Minibinder design against glycine cleavage system H protein

The starting design is a 66-residue minibinder that rests two helices on glycine cleavage system H protein. All structures and binding outcomes described here are computed, and none has been measured.

Target sequence: MSIPKELKYTRDHEWARLEDDGLITVGVTDYAQESLGAIVYVELPPSGEDVTQDEVFGVIESTKSVSDLFSPITGAVEESNTALIDTPQIINEDCYGYGWIMKVNIESTDELEELLSGSEYEDFLGELDDE

Starting binder sequence: HESPGERRRRFRKLVRSIFWYGGMHLAKAAKPFRENPGRVRENLAIARVLLGRFLAKVRELVRAFL

This is the structural model for those sequences.
Amino acid sequence: MSIPKELKYTRDHEWARLEDDGLITVGVTDYAQESLGAIVYVELPPSGEDVTQDEVFGVIESTKSVSDLFSPITGAVEESNTALIDTPQIINEDCYGYGWIMKVNIESTDELEELLSGSEYEDFLGELDDE
Amino acid sequence: HESPGERRRRFRKLVRSIFWYGGMHLAKAAKPFRENPGRVRENLAIARVLLGRFLAKVRELVRAFL
Repeated sequence: MSIPKELKYTRDHEWARLEDDGLITVGVTDYAQESLGAIVYVELPPSGEDVTQDEVFGVIESTKSVSDLFSPITGAVEESNTALIDTPQIINEDCYGYGWIMKVNIESTDELEELLSGSEYEDFLGELDDE
Repeated sequence: HESPGERRRRFRKLVRSIFWYGGMHLAKAAKPFRENPGRVRENLAIARVLLGRFLAKVRELVRAFL
């Protein structure tokens, strides 16, 4: 189970990366894509749409289930990964890299600092196994 | 209070969002017809479900605009 240490995480299994240009890249974790199985569809927001921390911004569908995607931060969508429209399985293949979902323009990093570190997310996953 | 100019900009954004989601749902609906052209009844059933999802999204967008 891969959990990159430089990322921030939600309890809904999204990750956030602060990029050098100040944008936040958002995707789903390795745990999430394994749990979902083969991904067949994603609903992506358009550029300019507002997203809000802990609110639904999109949908991810696998052969097994349909799940909402929750935004880790508040801001405006700069760009969605349109490669996922035709080839959603990129998420299964490279969820932290080419399988990114959206990039968000934020005004402050305060919300990002509230998210789980890699270690905290790992501890959270350990709690799920105990249930 | 929202100004008339702010409301016009929000309306244009609403329209753009509707077309964006419509394009995605249309692309997904068209794929079975390209890949399995002889399965017309099955393809129409898939398209009907996707139309329902699109209309639900439009309702959400309109409600948020109002």

On binder helix 1, W20 lies against target L44, P45 and P46 and hydrogen-bonds to the L44 backbone. Binder Y21 and M24 extend this patch, while K13 reaches target G48 and D50, and K28 leans on target Y41. On helix 2, binder R53 and K57 form salt bridges with target E61 and E43, respectively.

All mutations are in the binder. Each variant is built from and compared with the reference, the best design so far.

1. Q: What does M24L+H25F+L50W do? M24 packs against target E43, L44 and I85, H25 grazes target Y41 and E43, and L50 has no lasting contact. A: It is predicted to be advantageous and becomes the reference. L24 holds target L44 and I85, F25 brushes target Y41, and W50 settles against that same ring. Binder R34 gains a salt bridge to target D86, while Y21 loses its hydrogen bond to target E49. Covering the tyrosine with a broad aromatic group may help, though no mutation can be credited alone.

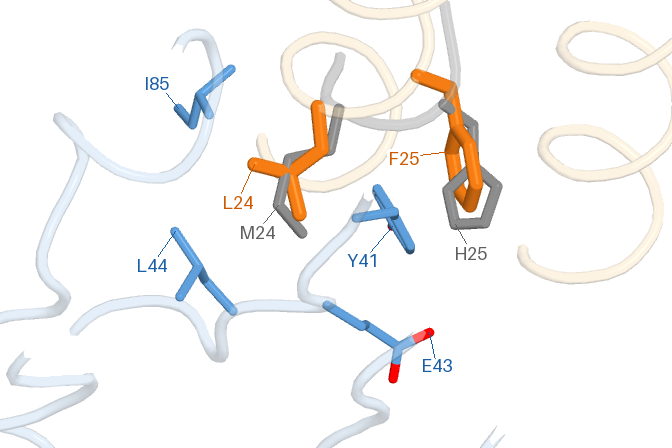
M24L and H25F near target Y41, E43, L44 and I85, with old side chains gray, new ones orange and target residues blue. These views use one predicted model apiece and draw its polar contacts as dashes; the text goes by what most predictions agree on, which may be fewer bonds.

2. Q: How does L24F fare, given that the leucine sits against target L44 and I85? A: It is predicted to be severely damaging. No reliable binding arrangement emerges. Both side chains are hydrophobic, so the rigid ring is probably the wrong size or shape for this spot.

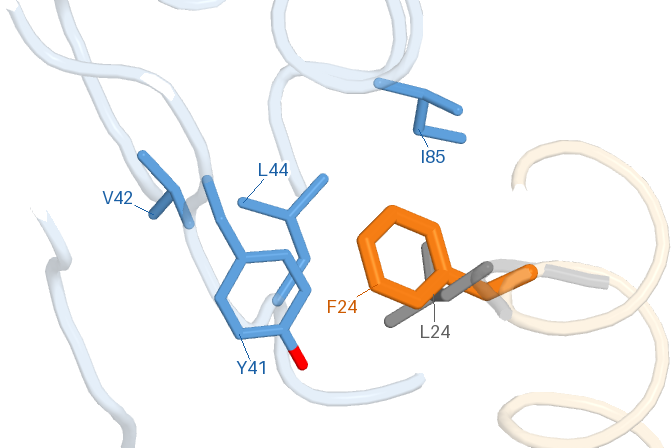
L24F beside target Y41, V42, L44 and I85.

3. Q: What about L24V+R53F, which changes the same leucine and the arginine paired with target E61? A: Affinity is expected to be greatly reduced. The binder cannot be placed with certainty. Valine may fall short of the hydrophobic patch, and phenylalanine cannot form a salt bridge; either could be responsible.

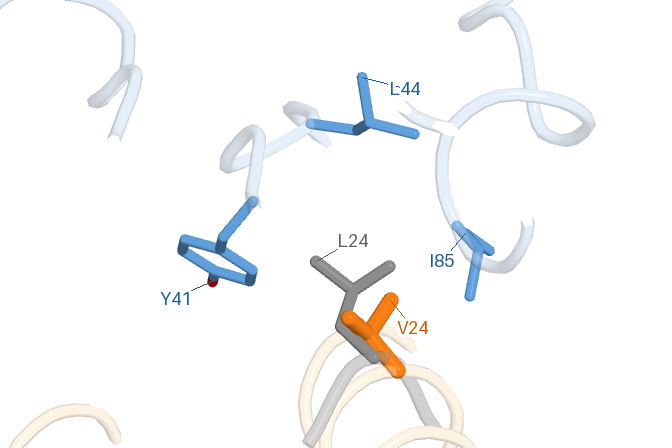
L24V beside target Y41, L44 and I85.

4. Q: Binder V40, on helix 2, has no regular target partner. What follows from V40F? A: It is predicted to be tolerated, with little change, and the reference stays. The new ring also makes no lasting contact, which probably explains the indifference.

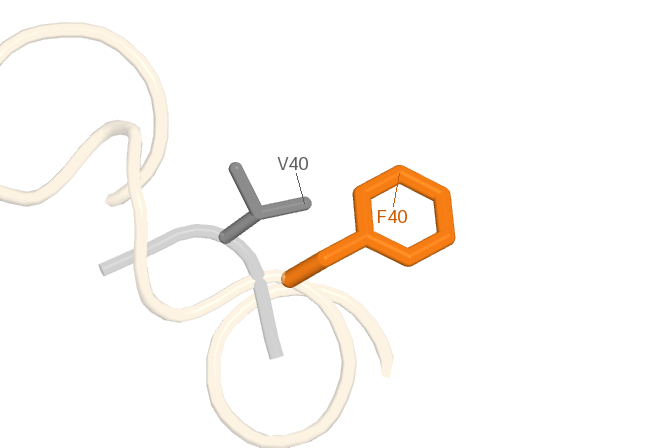
Binder V40F, with no target residue near enough to draw.

5. Q: What is the effect of K28A+R53L+K57G? K28 hydrogen-bonds to the target V40 backbone and lies along target Y41, while R53 and K57 pair with target E61 and E43. A: The variant is expected to reduce affinity sharply, and it yields no convincing complex. Losing the positive charges opposite the glutamates is a plausible cause, and glycine may also loosen helix 2.

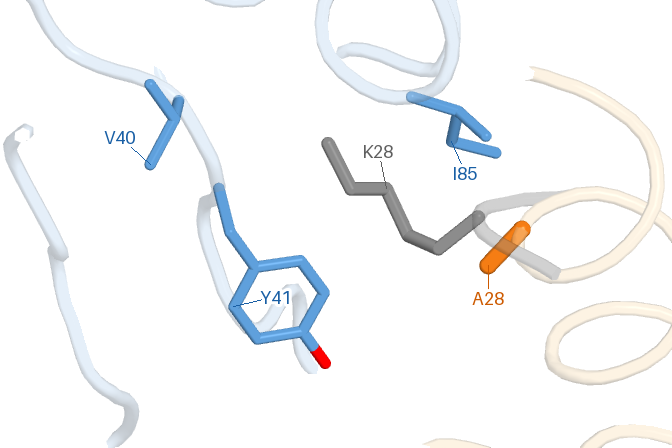
K28A overlaid on the earlier pose, near target V40, Y41 and I85.

6. Q: F25 skims target Y41 and W50 presses against it. What happens with F25Q+W50L? A: The pair is predicted to be highly damaging. Its position on the target becomes uncertain. This suggests that aromatic cover for the tyrosine matters, without separating the roles of the binder rings.

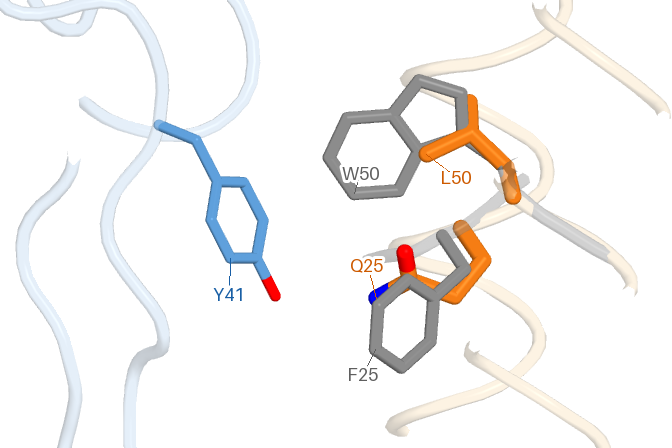
W50L and F25Q overlaid on the earlier pose, beside target Y41.

7. Q: How does K13R+K57R compare? In the reference, K13 lightly contacts target G48 and D50, and K57 bridges to target E43. A: It is expected to reduce affinity substantially. No dependable pose is found even though both charges are preserved. Arginine's larger, flatter tip may fit poorly at one or both sites.

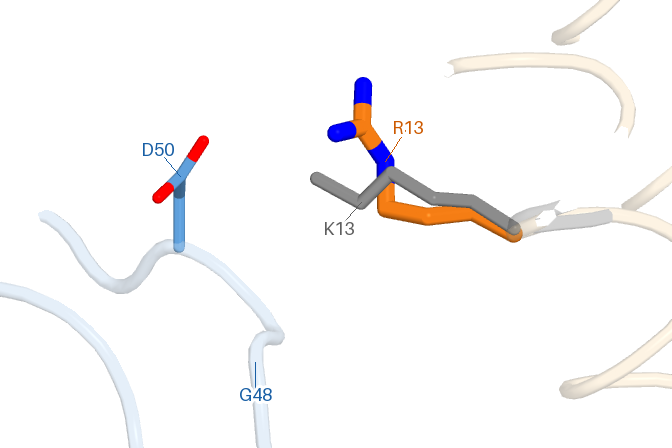
K13R overlaid on the earlier pose, near target G48 and D50.

8. Q: What does K28E do, replacing the lysine that contacts target Y41 and the target V40 backbone? A: It is expected to enhance affinity and is carried forward. E28 gives up the backbone hydrogen bond but still lies against the tyrosine. Binder Y21 regains its bond to target E49, K31 shifts its hydrogen bond from the backbone of target D86 to that of I85, and R34 loses its bridge to target D86. Glutamate may ease repulsion within the positively charged helix 1, letting it settle differently.

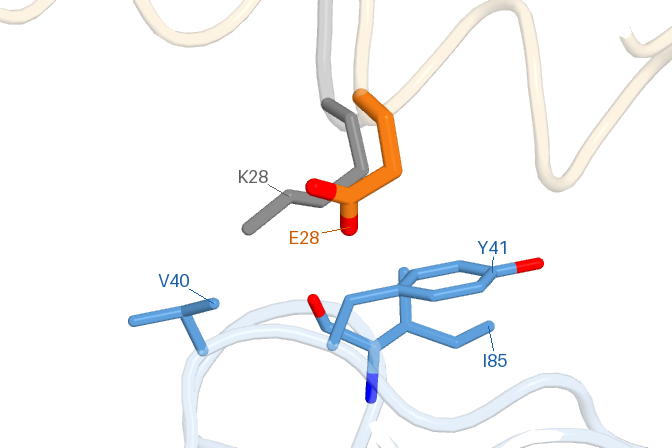
K28E beside target V40, Y41 and I85.

9. Q: What comes of Y21F+A27W+K31P? Y21 rests on target E43 and P46 and hydrogen-bonds to target E49, A27 just reaches target I85, and K31 bonds to that residue's backbone. A: The combination is predicted to be severely damaging, leaving no well-defined complex. Proline cannot replace the lysine's bond and may kink the helix, although the missing hydroxyl or bulky tryptophan could also contribute.

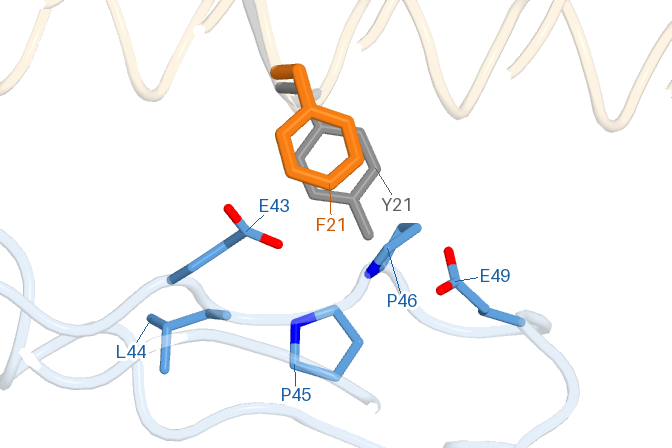
Y21F overlaid on the earlier pose, near target E43, P46 and E49.

10. Q: Binder E28 and W50 both lie against target Y41. How does E28F+W50E fare? A: A large reduction in affinity is expected. The binding geometry is unresolved. A ring at position 28 apparently cannot make up for losing the tryptophan, and E50 may be repelled by this acidic face of the target.

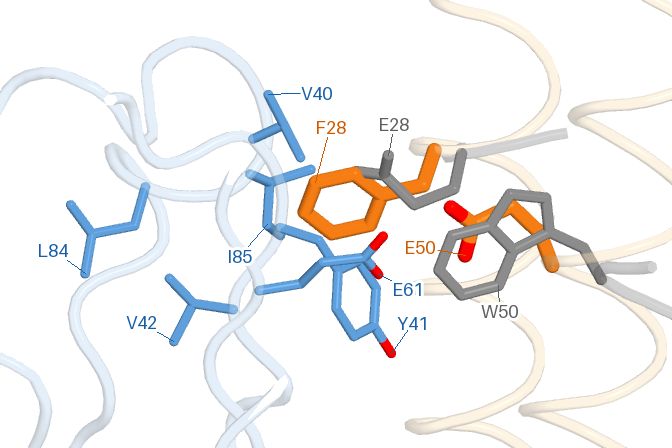
E28F and W50E with target V40, Y41, E61 and I85.

11. Q: What does E60R do to a helix 2 position with no persistent target contact? A: It is predicted to be strongly damaging. R60 forms a salt bridge with target E43, which by itself does not explain the result. It might compete with binder K57 for that partner.

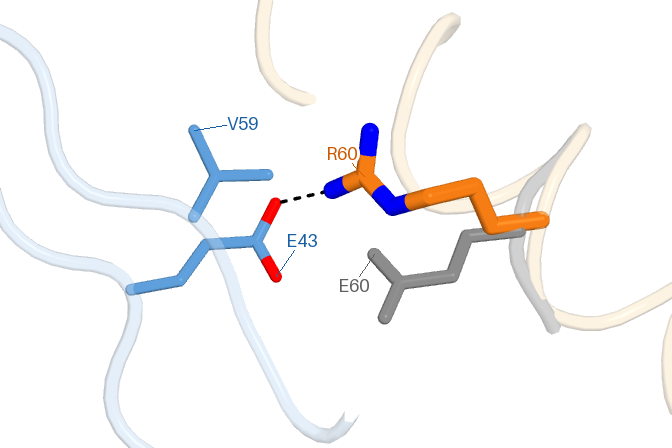
E60R near target E43 and V59, with the old binder overlaid on the new pose.

12. Q: What about K13H+Y21V+W50L? K13 bonds to the target G48 backbone and pairs with target D50, Y21 contacts target E43, P46 and E49, and W50 covers target Y41. A: These mutations are expected to reduce affinity greatly, and no credible pose results. Shorter side chains probably weaken several parts of the interface at once.

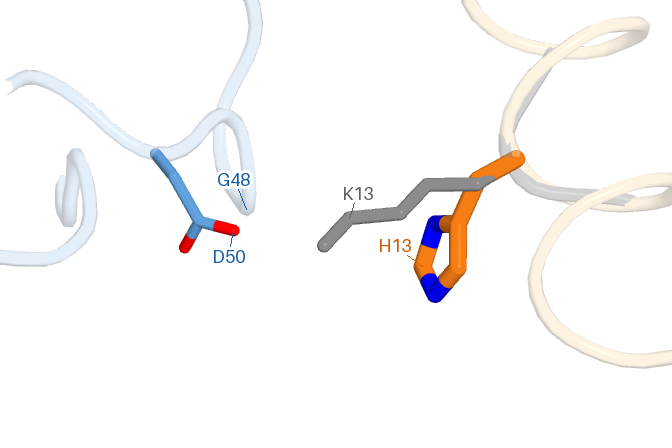
K13H overlaid on the earlier pose, near target G48 and D50.

13. Q: Neither A29 in helix 1 nor R39 in the loop consistently meets the target. What follows from A29V+R39Q? A: The pair is predicted to be advantageous and joins the reference. Neither new residue engages the target, but binder K31 now rests against target D86. An indirect adjustment near the loop is possible, though the contacts leave the cause unclear.

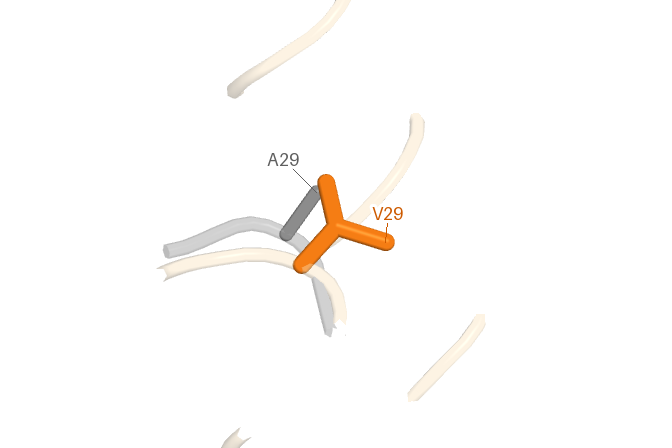
A29V, with no target residue near enough to draw.

14. Q: How does V40F+F54Y fare, at helix 2 positions that lack stable target contacts? A: It is predicted to be tolerated, roughly matching the reference, and is not kept. Both new side chains remain without steady partners, so they probably add little to the interface.

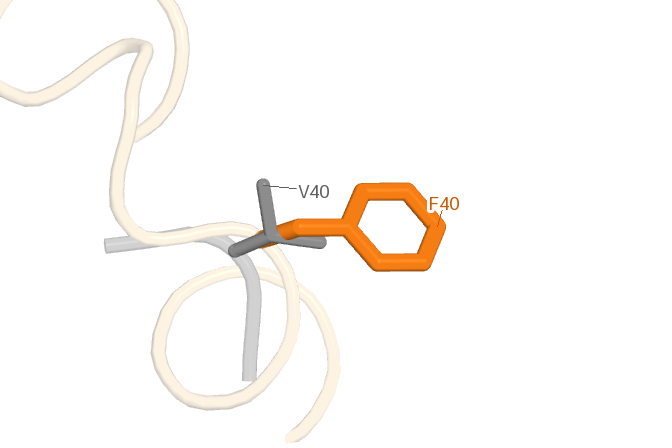
Binder V40F, with no target residue in drawing range.

15. Q: What happens with Y21N+L24I+R53Y? Y21 lies on target E43 and P46, L24 contacts target E43, L44 and I85, and R53 pairs with target E61. A: The variant is predicted to be very damaging. It finds no clear seat on the target. The lost ring, the altered branching at position 24 and the lost charge are all possible causes.

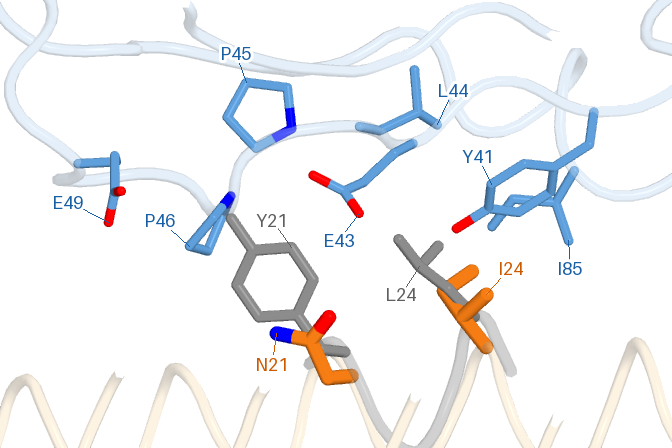
L24I and Y21N overlaid on the earlier pose, near target E43, L44, P46 and I85.

16. Q: Binder A30 and E60 have no sustained target contacts. What does A30R+E60R do? A: It is expected to enhance affinity and becomes the reference. Neither arginine holds a target residue, while binder K13 regains its bond to the target G48 backbone. Long-range attraction to the acidic target may help, but charge cannot be the whole explanation, given E60R alone in variant 11. Here R60 does not pair with target E43 and is accompanied by V29, R30 and Q39, so its effect seems to depend on context.

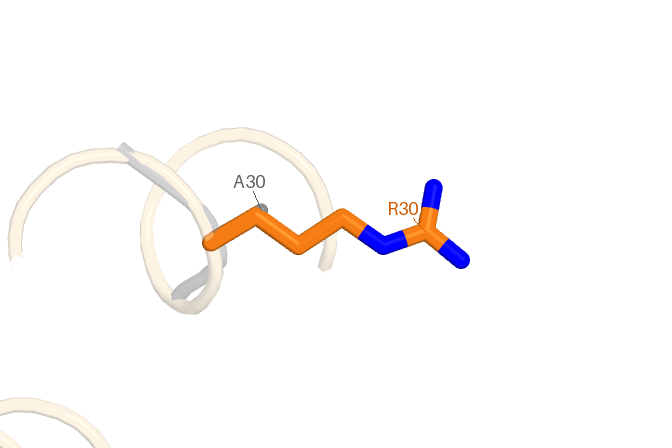
A30R, with no target residue near enough to draw.

The best design is variant 16, carrying M24L+H25F+K28E+A29V+A30R+R39Q+L50W+E60R. It is predicted to be far better than the start, and its interface is modelled with confidence.

Final binder sequence: HESPGERRRRFRKLVRSIFWYGGLFLAEVRKPFRENPGQVRENLAIARVWLGRFLAKVRRLVRAFL

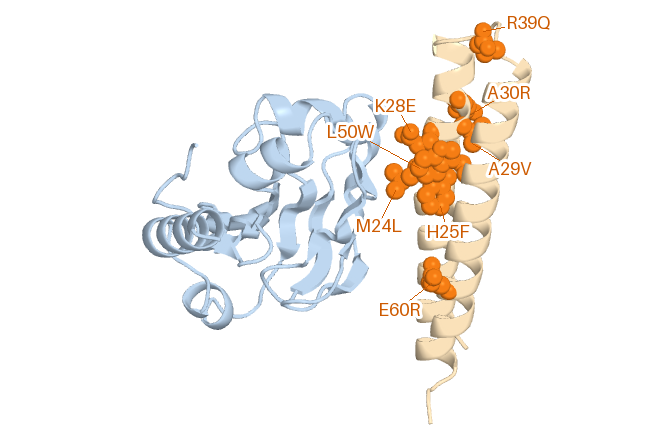
The whole final complex, with the target pale blue, the binder pale orange and side chains that differ from the start as orange spheres.

The predictions favor a hydrophobic center flanked by charged contacts. At the center, binder W20 bonds to the target L44 backbone and covers target L44, P45, P46, S80 and T82, though no alternative to it is tested. Beside it, they favor tyrosine at 21 against target E43 and P46, and leucine at 24 against target E43, L44 and I85. Target Y41 is best surrounded by aromatic residues at binder positions 25 and 50, with glutamate preferred to lysine at 28.

Around this center, the favored design pairs binder K13, R53 and K57 with target D50, E61 and E43, respectively, and bonds binder K31 to the target I85 backbone. The predictions argue against phenylalanine at 24 and against assuming that an extra salt bridge will help. On the less direct evidence of combined mutations, they also discourage beta-branched residues at 24, removing the interface rings or positive charges, swapping both K13 and K57 for arginine, and putting proline or glycine at helical contact positions.